Scientist: The target is a response regulator transcription factor from Gallaecimonas pentaromativorans.

Target sequence: MSTPSLVAIVDDEAPIRAALNSLVRVLGYQAVEFDCAEAFLASAAYSHSQCQCLIVDVQMPGMSGLELLDKLKNEANPLPVIIISAHFESKTKQKPDGALCMLSKPFSAEQMIACLDEALSA

Starting nanobody: DVQLVESGGGLVQPGGSLRLSCAASESISLSGTIAWYRQGPGEQRELVAVILSSGRTAYADSVKGRFTISRDNAKNMVYLLMSNLRPEDTAVYYCNRSLLGPWGQGTQVTVSS

Backbone model:
């Protein structure tokens, strides 16, 4: 059948990467994990545009998720980006320019599924 | 804080069946998106089944065809029917609306001969 969409997951916390990987695969997509933004930028998922959606955490060692988003925006990269952030950071914050969604941890499965559906629908 | 309570676990032989139950500890509706997760010894927690608010269901490949998630709105319950159980299904099982917790105590499923 057709090749499932590939979702890149960038988060420095293994339990969070595992939870997101599990959800993405259960929904019928493929997932690839990176423990930092630099690893994503060094990957074929980025360099060969092999992924159709990026889930990225704001707070990571090295390049932050917001810095990665800004890099993609400056490249005019159309890759849909779902930002996830720590609970306290999302209270009054608007969605960053260039992101499709912003979700505060802990987010519901329903919230993430809605974002993925939007990113990966046509 | 709302907490979901898991029950129905136990010791079962390979090939056996169990039905897990998920109940809310307070007056919270389980009509939204609910998922079952499991965590084996030394393993990360994985999502094994989800039922969406629309009623659509999806399953991890490792359990597809063997597990069935369902919801009973009249009883405000979500269930996981596990059939043809294997030793690798041994884990603590949790239900949750969230991917990242908080988590209840879970219910232990042990599959051994």
């Amino acid at each position: 059948m057709s090749t499932p969409s590939l979702v890149a997951i960038v988060d420095d916390e293994a339990p969070i990467r595992a939870a997101l990987n599990s959800l993405v695969r259960v929904l019928g997509y493929q997932a690839v994990e990176f423990d930092c933004a630099e690893a994503f930028l060094a990957s074929a998922a980025y360099s060969h545009s092999q992924c159709q959606c990026l889930i990225v955490d704001v707070q990571m060692p090295g390049m932050s998720g917001l810095e990665l988003l800004d890099k993609l925006k400056n490249e005019a990269n159309p890759l849909p980006v779902i930002i996830i952030s720590a609970h306290f950071e999302s209270k009054t914050k608007q969605k960053p320019d260039g992101a499709l969604c912003m979700l505060s941890k802990p987010f519901s499965a329903e919230q993430m599924i809605a974002c993925l559906d939007e990113a990966l629908s046509a | 804080d709302v907490q979901l309570v898991e029950s129905g676990g136990g010791l079962v032989q390979p090939g056996g069946s169990l039905r897990l139950s998920c109940a809310a500890s307070e007056s919270i509706s389980l009509s939204g998106t609910i998922a079952w997760y499991r965590q084996g010894p030394g393993e990360q927690r994985e999502l094994v089944a989800v039922i969406l608010s629309s009623g659509r269901t999806a399953y991890a490949d490792s359990v597809k065809g063997r597990f069935t998630i369902s919801r009973d709105n009249a009883k405000n319950m979500v269930y996981l029917l596990m059939s043809n159980l294997r030793p690798e299904d041994t884990a603590v099982y949790y239900c949750n609306r969230s991917l990242l917790g908080p988590w209840g105590q879970g219910t232990q499923v042990t599959v051994s001969s």

All structures and binding outcomes here are computed, not measured.

What do the binder edits A58I, L99F and L100V do?

Colleague: Ala58 in CDR2 touches target Val26. In CDR3, Leu99 meets target Leu20, Leu23 and Phe107, and Leu100 meets target Ile16, Lys105 and Phe107. The variant ranks far worse than the start, our first reference, and has no reliable pose. Phenylalanine may crowd the site.

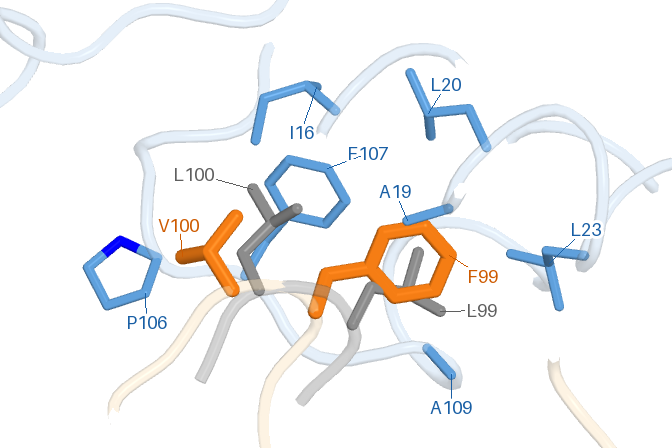
L99F and L100V near target Leu23 and Phe107, with old side chains gray, new ones orange and target residues blue. Dashes in these pictures mark polar contacts in a single prediction; some don't hold up in repeat predictions, and the text doesn't count them.

Scientist: What about G32D in CDR1, with L52P and S53F in CDR2?

Colleague: Gly32 grazes target Glu110, Ser53 hydrogen-bonds to it, and Leu52 touches target Ile113. This ranks worse. The bond and the Ile113 contact disappear, and aspartate probably repels the glutamate.

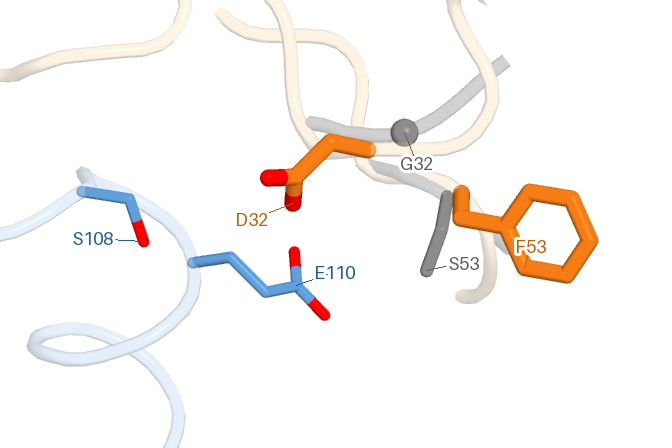
G32D and S53F beside target Ser108 and Glu110.

Scientist: And I28T and T33S in CDR1, with L100F?

Colleague: Ile28 makes no lasting contact, Thr33 rests against target Glu110, and Leu100 covers target Ile16, Lys105 and Phe107. The ranking hardly moves, so the reference stays. Ser33 hydrogen-bonds with Glu110, Phe100 trades target Lys105 for Ala19, and binder Arg56 gains a salt bridge to target Asp117. Gains and costs may cancel.

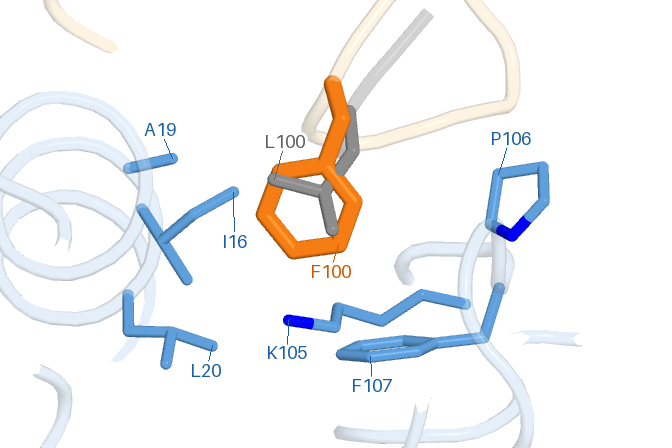
L100F near target Ile16, Ala19 and Phe107.

Scientist: Suppose T33S comes with L30S and A58I?

Colleague: Thr33 touches target Glu110 and Ala58 target Val26, while Leu30 in CDR1 has no steady partner. This ranks better and becomes the reference. Ile58 reaches target Leu27, Ser33 and Ser53 gain hydrogen bonds with Glu110, and Leu52 settles against it, though binder Arg97 loses its backbone bond to target Ala109. A closer fit around the glutamate may help, but no edit is isolated.

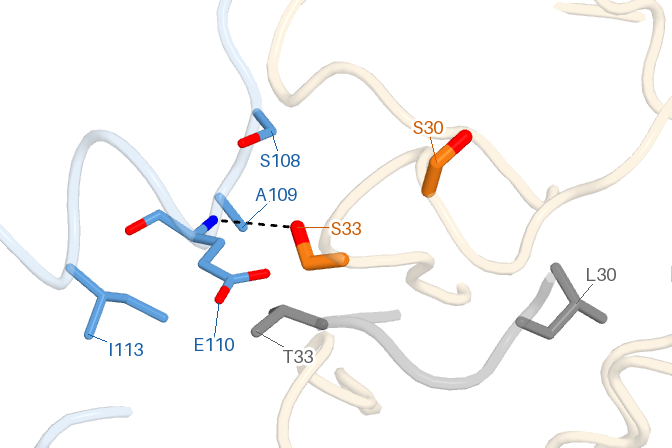
T33S and L30S, with target Ala109 and Glu110.

Scientist: How do S33N, Y59N and G101I fare?

Colleague: Ser33 bonds with target Glu110, while Tyr59 and Gly101 skim target Val26 and Pro106, respectively. The edits are predicted to destabilize the complex greatly. No dependable pose emerges; perhaps the larger residues at 33 and 101 lack room.

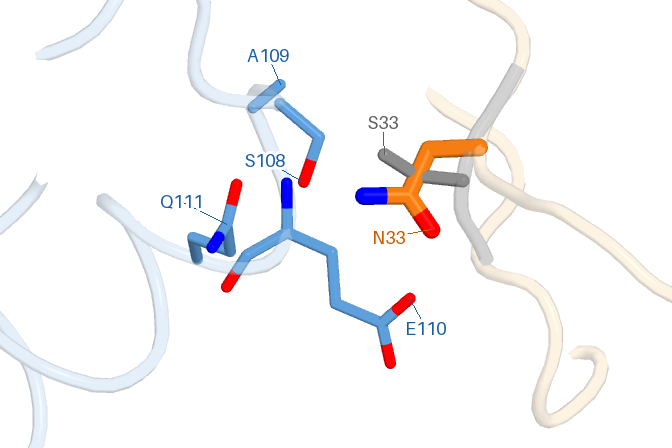
S33N near target Ser108 and Glu110.

Scientist: What happens with V50I, L52I and L99Q?

Colleague: Val50 touches target Ala109, Leu52 target Glu110, and Leu99 target Leu23 and Phe107. The variant ranks worse. Both isoleucines keep their partners. Gln99 retains the backbone bond to Phe107 but lies against Leu23 and Ala109, where a polar amide probably fits poorly.

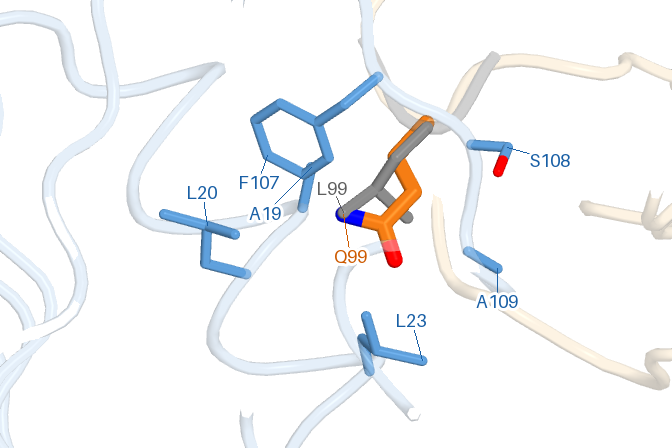
L99Q among target Leu23, Phe107 and Ala109.

Scientist: And I34M, R56S and I58A?

Colleague: Ile34 has no stable contact, Arg56 brushes target Asp117, and Ile58 leans on target Leu27. Predicted stability falls. Met34 and Ser56 hold nothing, and Ala58 only grazes target Val26, so lost hydrophobic packing is a plausible cause.

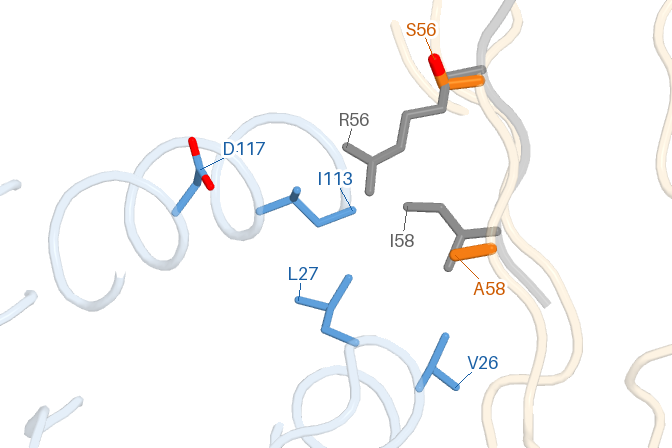
I58A and R56S, with target Val26, Leu27 and Asp117.

Scientist: What does L100T do alone?

Colleague: Leu100 lies against target Ile16, Lys105 and Phe107. Threonine ranks better and joins the reference. It keeps Ile16 and Phe107, while binder Leu99 gains target Ala109. The smaller side chain may let its neighbor seat more fully.

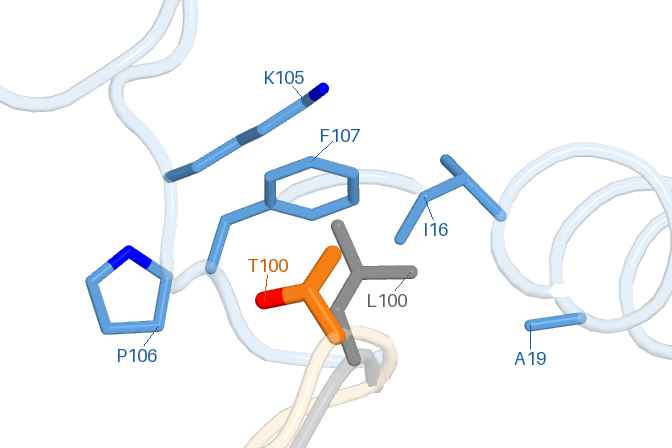
L100T beside target Ile16, Lys105 and Phe107.

Scientist: And I28T by itself?

Colleague: Ile28 has no steady hold on the target. The ranking is essentially unchanged, and the edit is not kept. Threonine finds no partner either, which likely explains it.

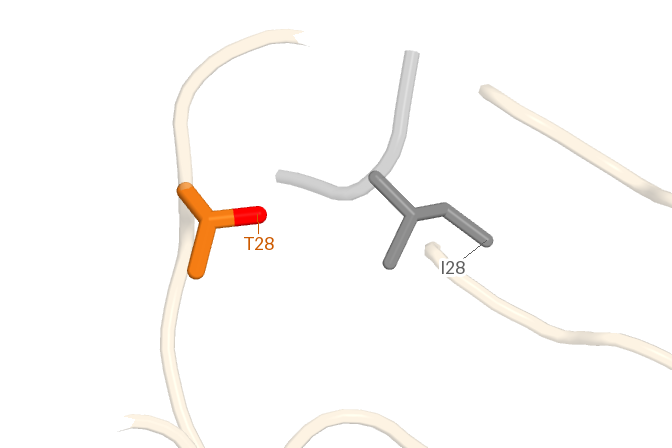
I28T, with the old binder laid onto the new pose and no target residue close enough to draw.

Scientist: What about G32Y, S33I and S98G?

Colleague: Gly32 borders target Glu110, Ser33 bonds with it, and Ser98 in CDR3 skims target Pro106 through Ser108. This ranks far worse, with no trustworthy pose. Bulk in CDR1 could obstruct the glutamate, and glycine could loosen CDR3.

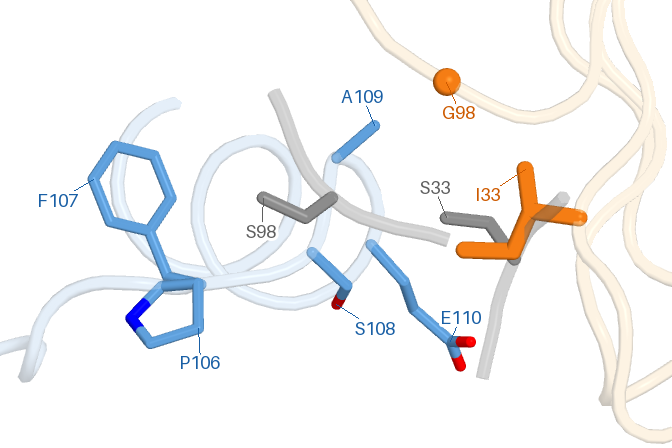
S33I and S98G near target Phe107 and Glu110.

Scientist: How about L99D, T100A and G101L?

Colleague: Leu99 nestles among target Ala19, Leu23 and Phe107 through Ala109. Thr100 meets target Ile16 and Phe107, and Gly101 grazes target Pro106. Strong destabilization is predicted, and the pose is uncertain. Burying aspartate's charge among nonpolar residues is a likely cost.

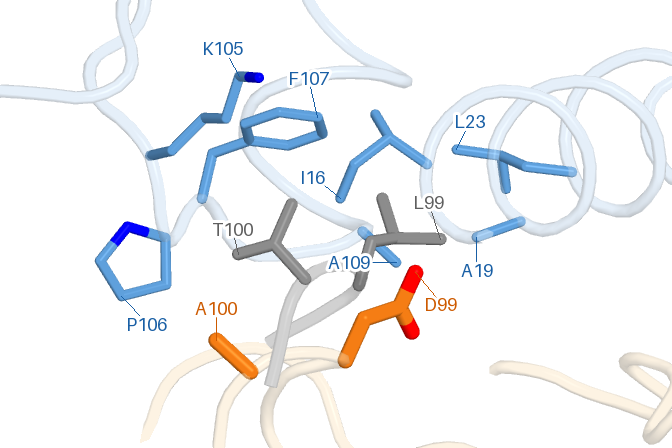
L99D and T100A near target Ile16, Leu23 and Phe107.

Scientist: What does T100W do?

Colleague: Thr100 touches target Ile16 and Phe107. Tryptophan ranks far worse, despite adding target Ala19, Leu20, Lys105 and Pro106, while binder Ile58 regains target Leu27. Contacts alone don't explain this; the large ring may strain the loop's fit.

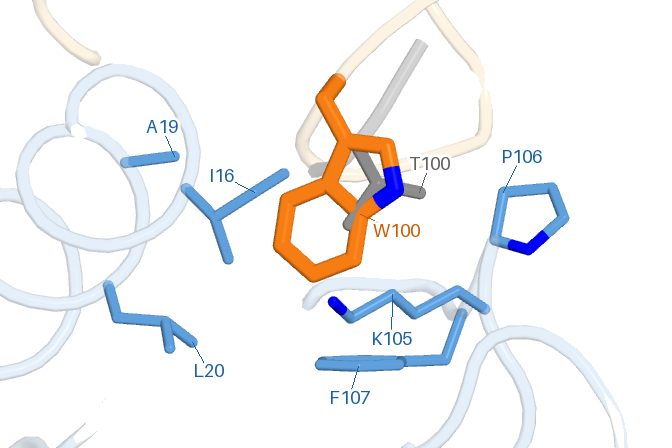
T100W among target Ile16, Leu20 and Phe107.

Scientist: And S33N, Y59H and L99R?

Colleague: Ser33 holds target Glu110, Tyr59 brushes target Val26, and Leu99 fills the patch around target Leu23 and Phe107. The variant ranks much worse and cannot be placed confidently. Arginine's length and charge probably suit that patch badly, though the other edits may contribute.

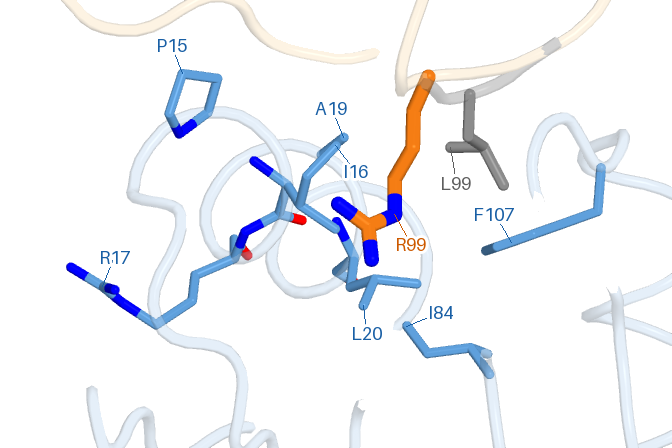
L99R laid onto the earlier design's pose, near target Ile16, Leu20 and Phe107.

Scientist: What comes of S33T, I58A and T100F?

Colleague: Ser33 bonds with target Glu110, Ile58 lightly touches target Val26, Leu27 and Ile113, and Thr100 meets target Ile16 and Phe107. These edits are predicted to destabilize the complex sharply. Phe100 spreads onto target Ala19, Leu20 and Lys105, and Ala58 meets Val26. Thr33 still bonds with Glu110, but binder Leu52 shifts to Ile113 and Ser53 loses its backbone bond. The binder seems to sit less favorably.

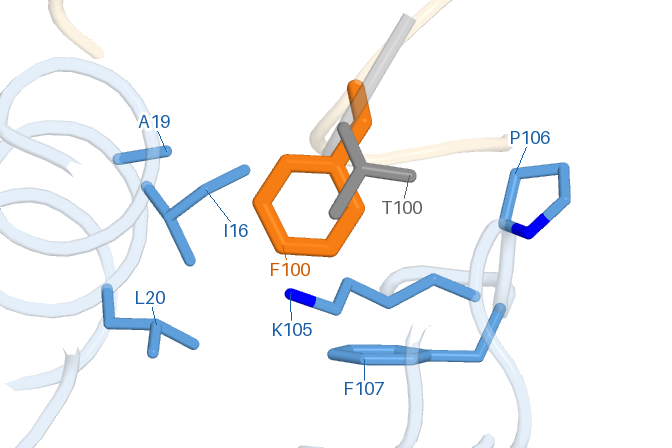
T100F near target Ile16, Leu20 and Phe107.

Scientist: What about I28T, G55D and R56S?

Colleague: None of these CDR1 and CDR2 residues steadily contacts the target. The variant ranks better and becomes the reference. The replacements make no lasting contacts either, leaving the gain unexplained. Since I28T alone is neutral, the CDR2 pair may matter more.

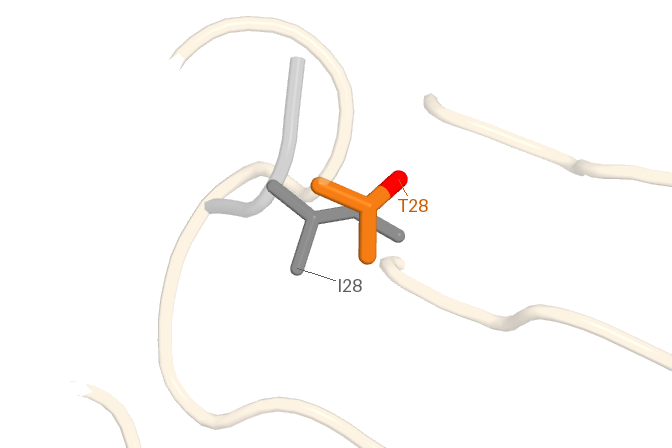
I28T, with no target residue near enough to show.

Scientist: And G32S, S33G and T100Y?

Colleague: Gly32 grazes target Glu110, Ser33 grips it, and Thr100 rests on target Ile16 and Phe107. This ranks far worse. Ser32 still only grazes, Gly33 keeps just a backbone bond, Tyr100 adds target Lys105, and binder Val50 loses target Ala109. Both the missing hydroxyl at 33 and the bulky ring may hurt.

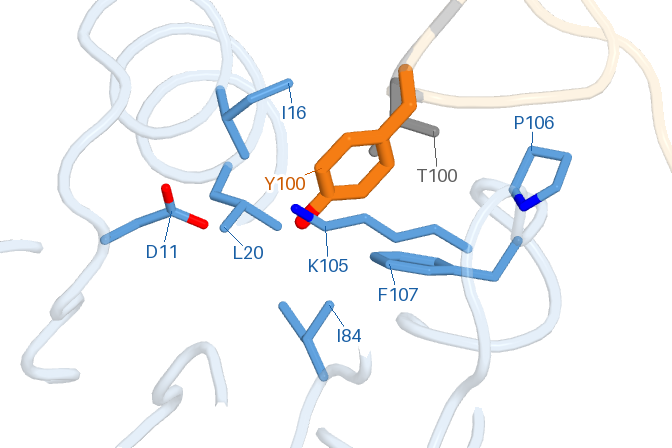
T100Y beside target Ile16, Lys105 and Phe107.

Scientist: How do S53H, Y59D and S98L compare?

Colleague: Ser53 hydrogen-bonds to target Glu110, Ser98 to the backbone of target Phe107, and Tyr59 skims target Val26. A large loss of stability is predicted, without a credible pose. Replacing both small hydroxyl side chains plausibly breaks those bonds.

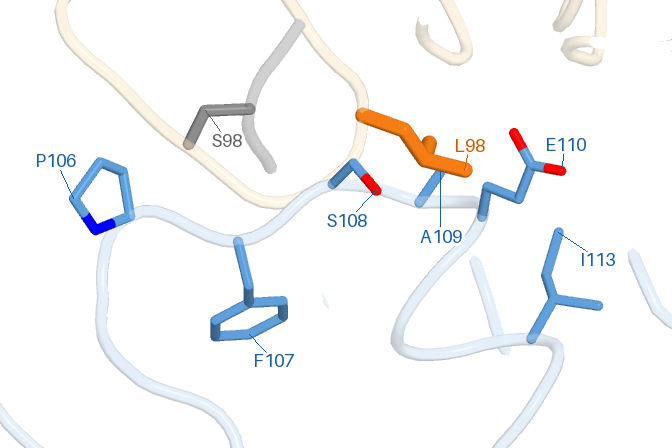
S98L laid onto the earlier design's pose, near target Phe107 and Ser108.

Scientist: What about S33R, L99V and G101S?

Colleague: Ser33 engages target Glu110, Leu99 sits in the patch around target Leu23, and Gly101 brushes target Pro106. The variant ranks far worse, and its placement is unresolved. Arginine may be too large despite its complementary charge, and valine too short.

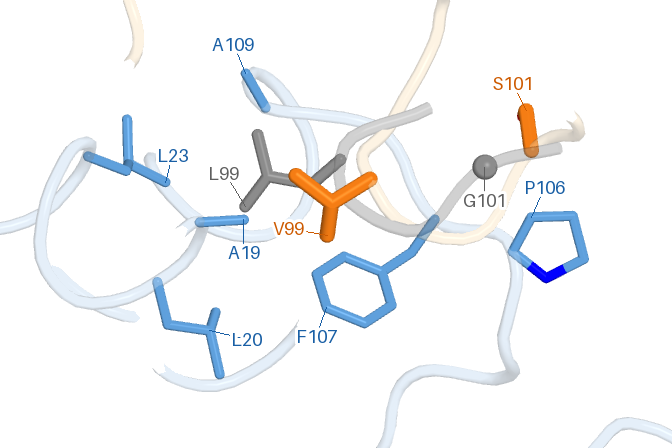
L99V and G101S near target Leu23, Pro106 and Phe107.

Scientist: And L52R?

Colleague: Leu52 lies against target Glu110. Arginine ranks worse. It only grazes target Glu110, Ile113 and Asp117, apparently giving up packing without gaining a salt bridge.

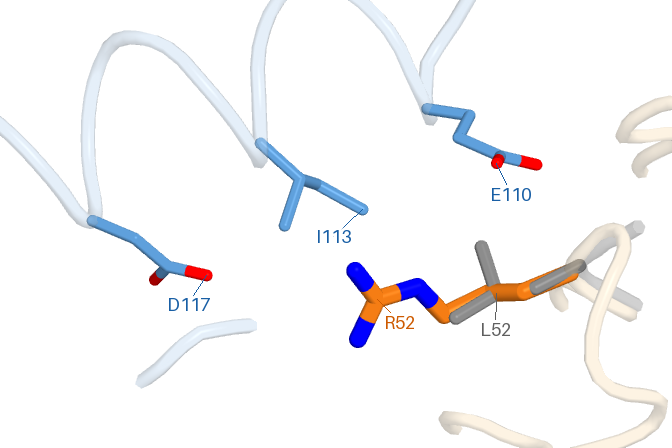
L52R near target Glu110, Ile113 and Asp117.

Scientist: Which design ranks best overall?

Colleague: The one carrying I28T, L30S, T33S, G55D, R56S, A58I and L100T. It ranks far better than the start, with a confidently predicted interface.

Final sequence: DVQLVESGGGLVQPGGSLRLSCAASESTSSSGSIAWYRQGPGEQRELVAVILSSDSTIYADSVKGRFTISRDNAKNMVYLLMSNLRPEDTAVYYCNRSLTGPWGQGTQVTVSS

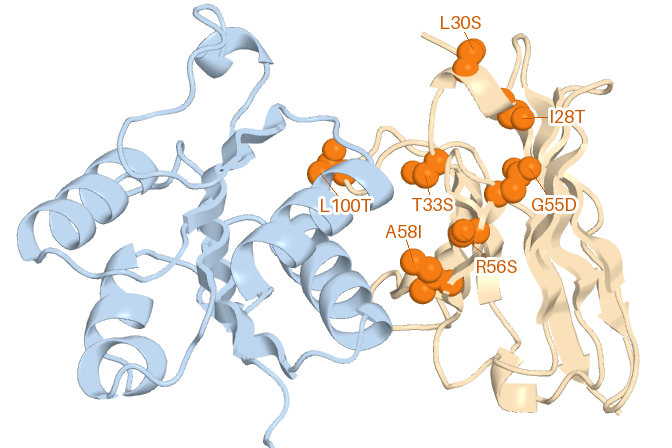
The final complex, with the target pale blue, the binder pale orange and side chains that differ from the start as orange spheres.

Scientist: What does this target want from a binder?

Colleague: The predictions favor leucine at binder position 99, filling the hydrophobic patch of target Ala19, Leu20, Leu23, Phe107 and Ala109 and pairing backbones with Phe107. Beside it, they favor a compact threonine at 100 and a hydrogen-bonding serine at 98. Around target Glu110, they favor small hydroxyl side chains at 33 and 53, with leucine at 52. Binder Val50 adds nonpolar contact with target Ala109, while framework Gln44 and Leu47 lie along the target helix from Ala18 to Val26.

They disfavor tryptophan at 100 and arginine at 52. With less certainty, because those edits come in groups, they also disfavor other aromatics replacing Thr100, polar or charged residues at 99, bulk at 33, 53 or 98, and negative charge beside target Glu110.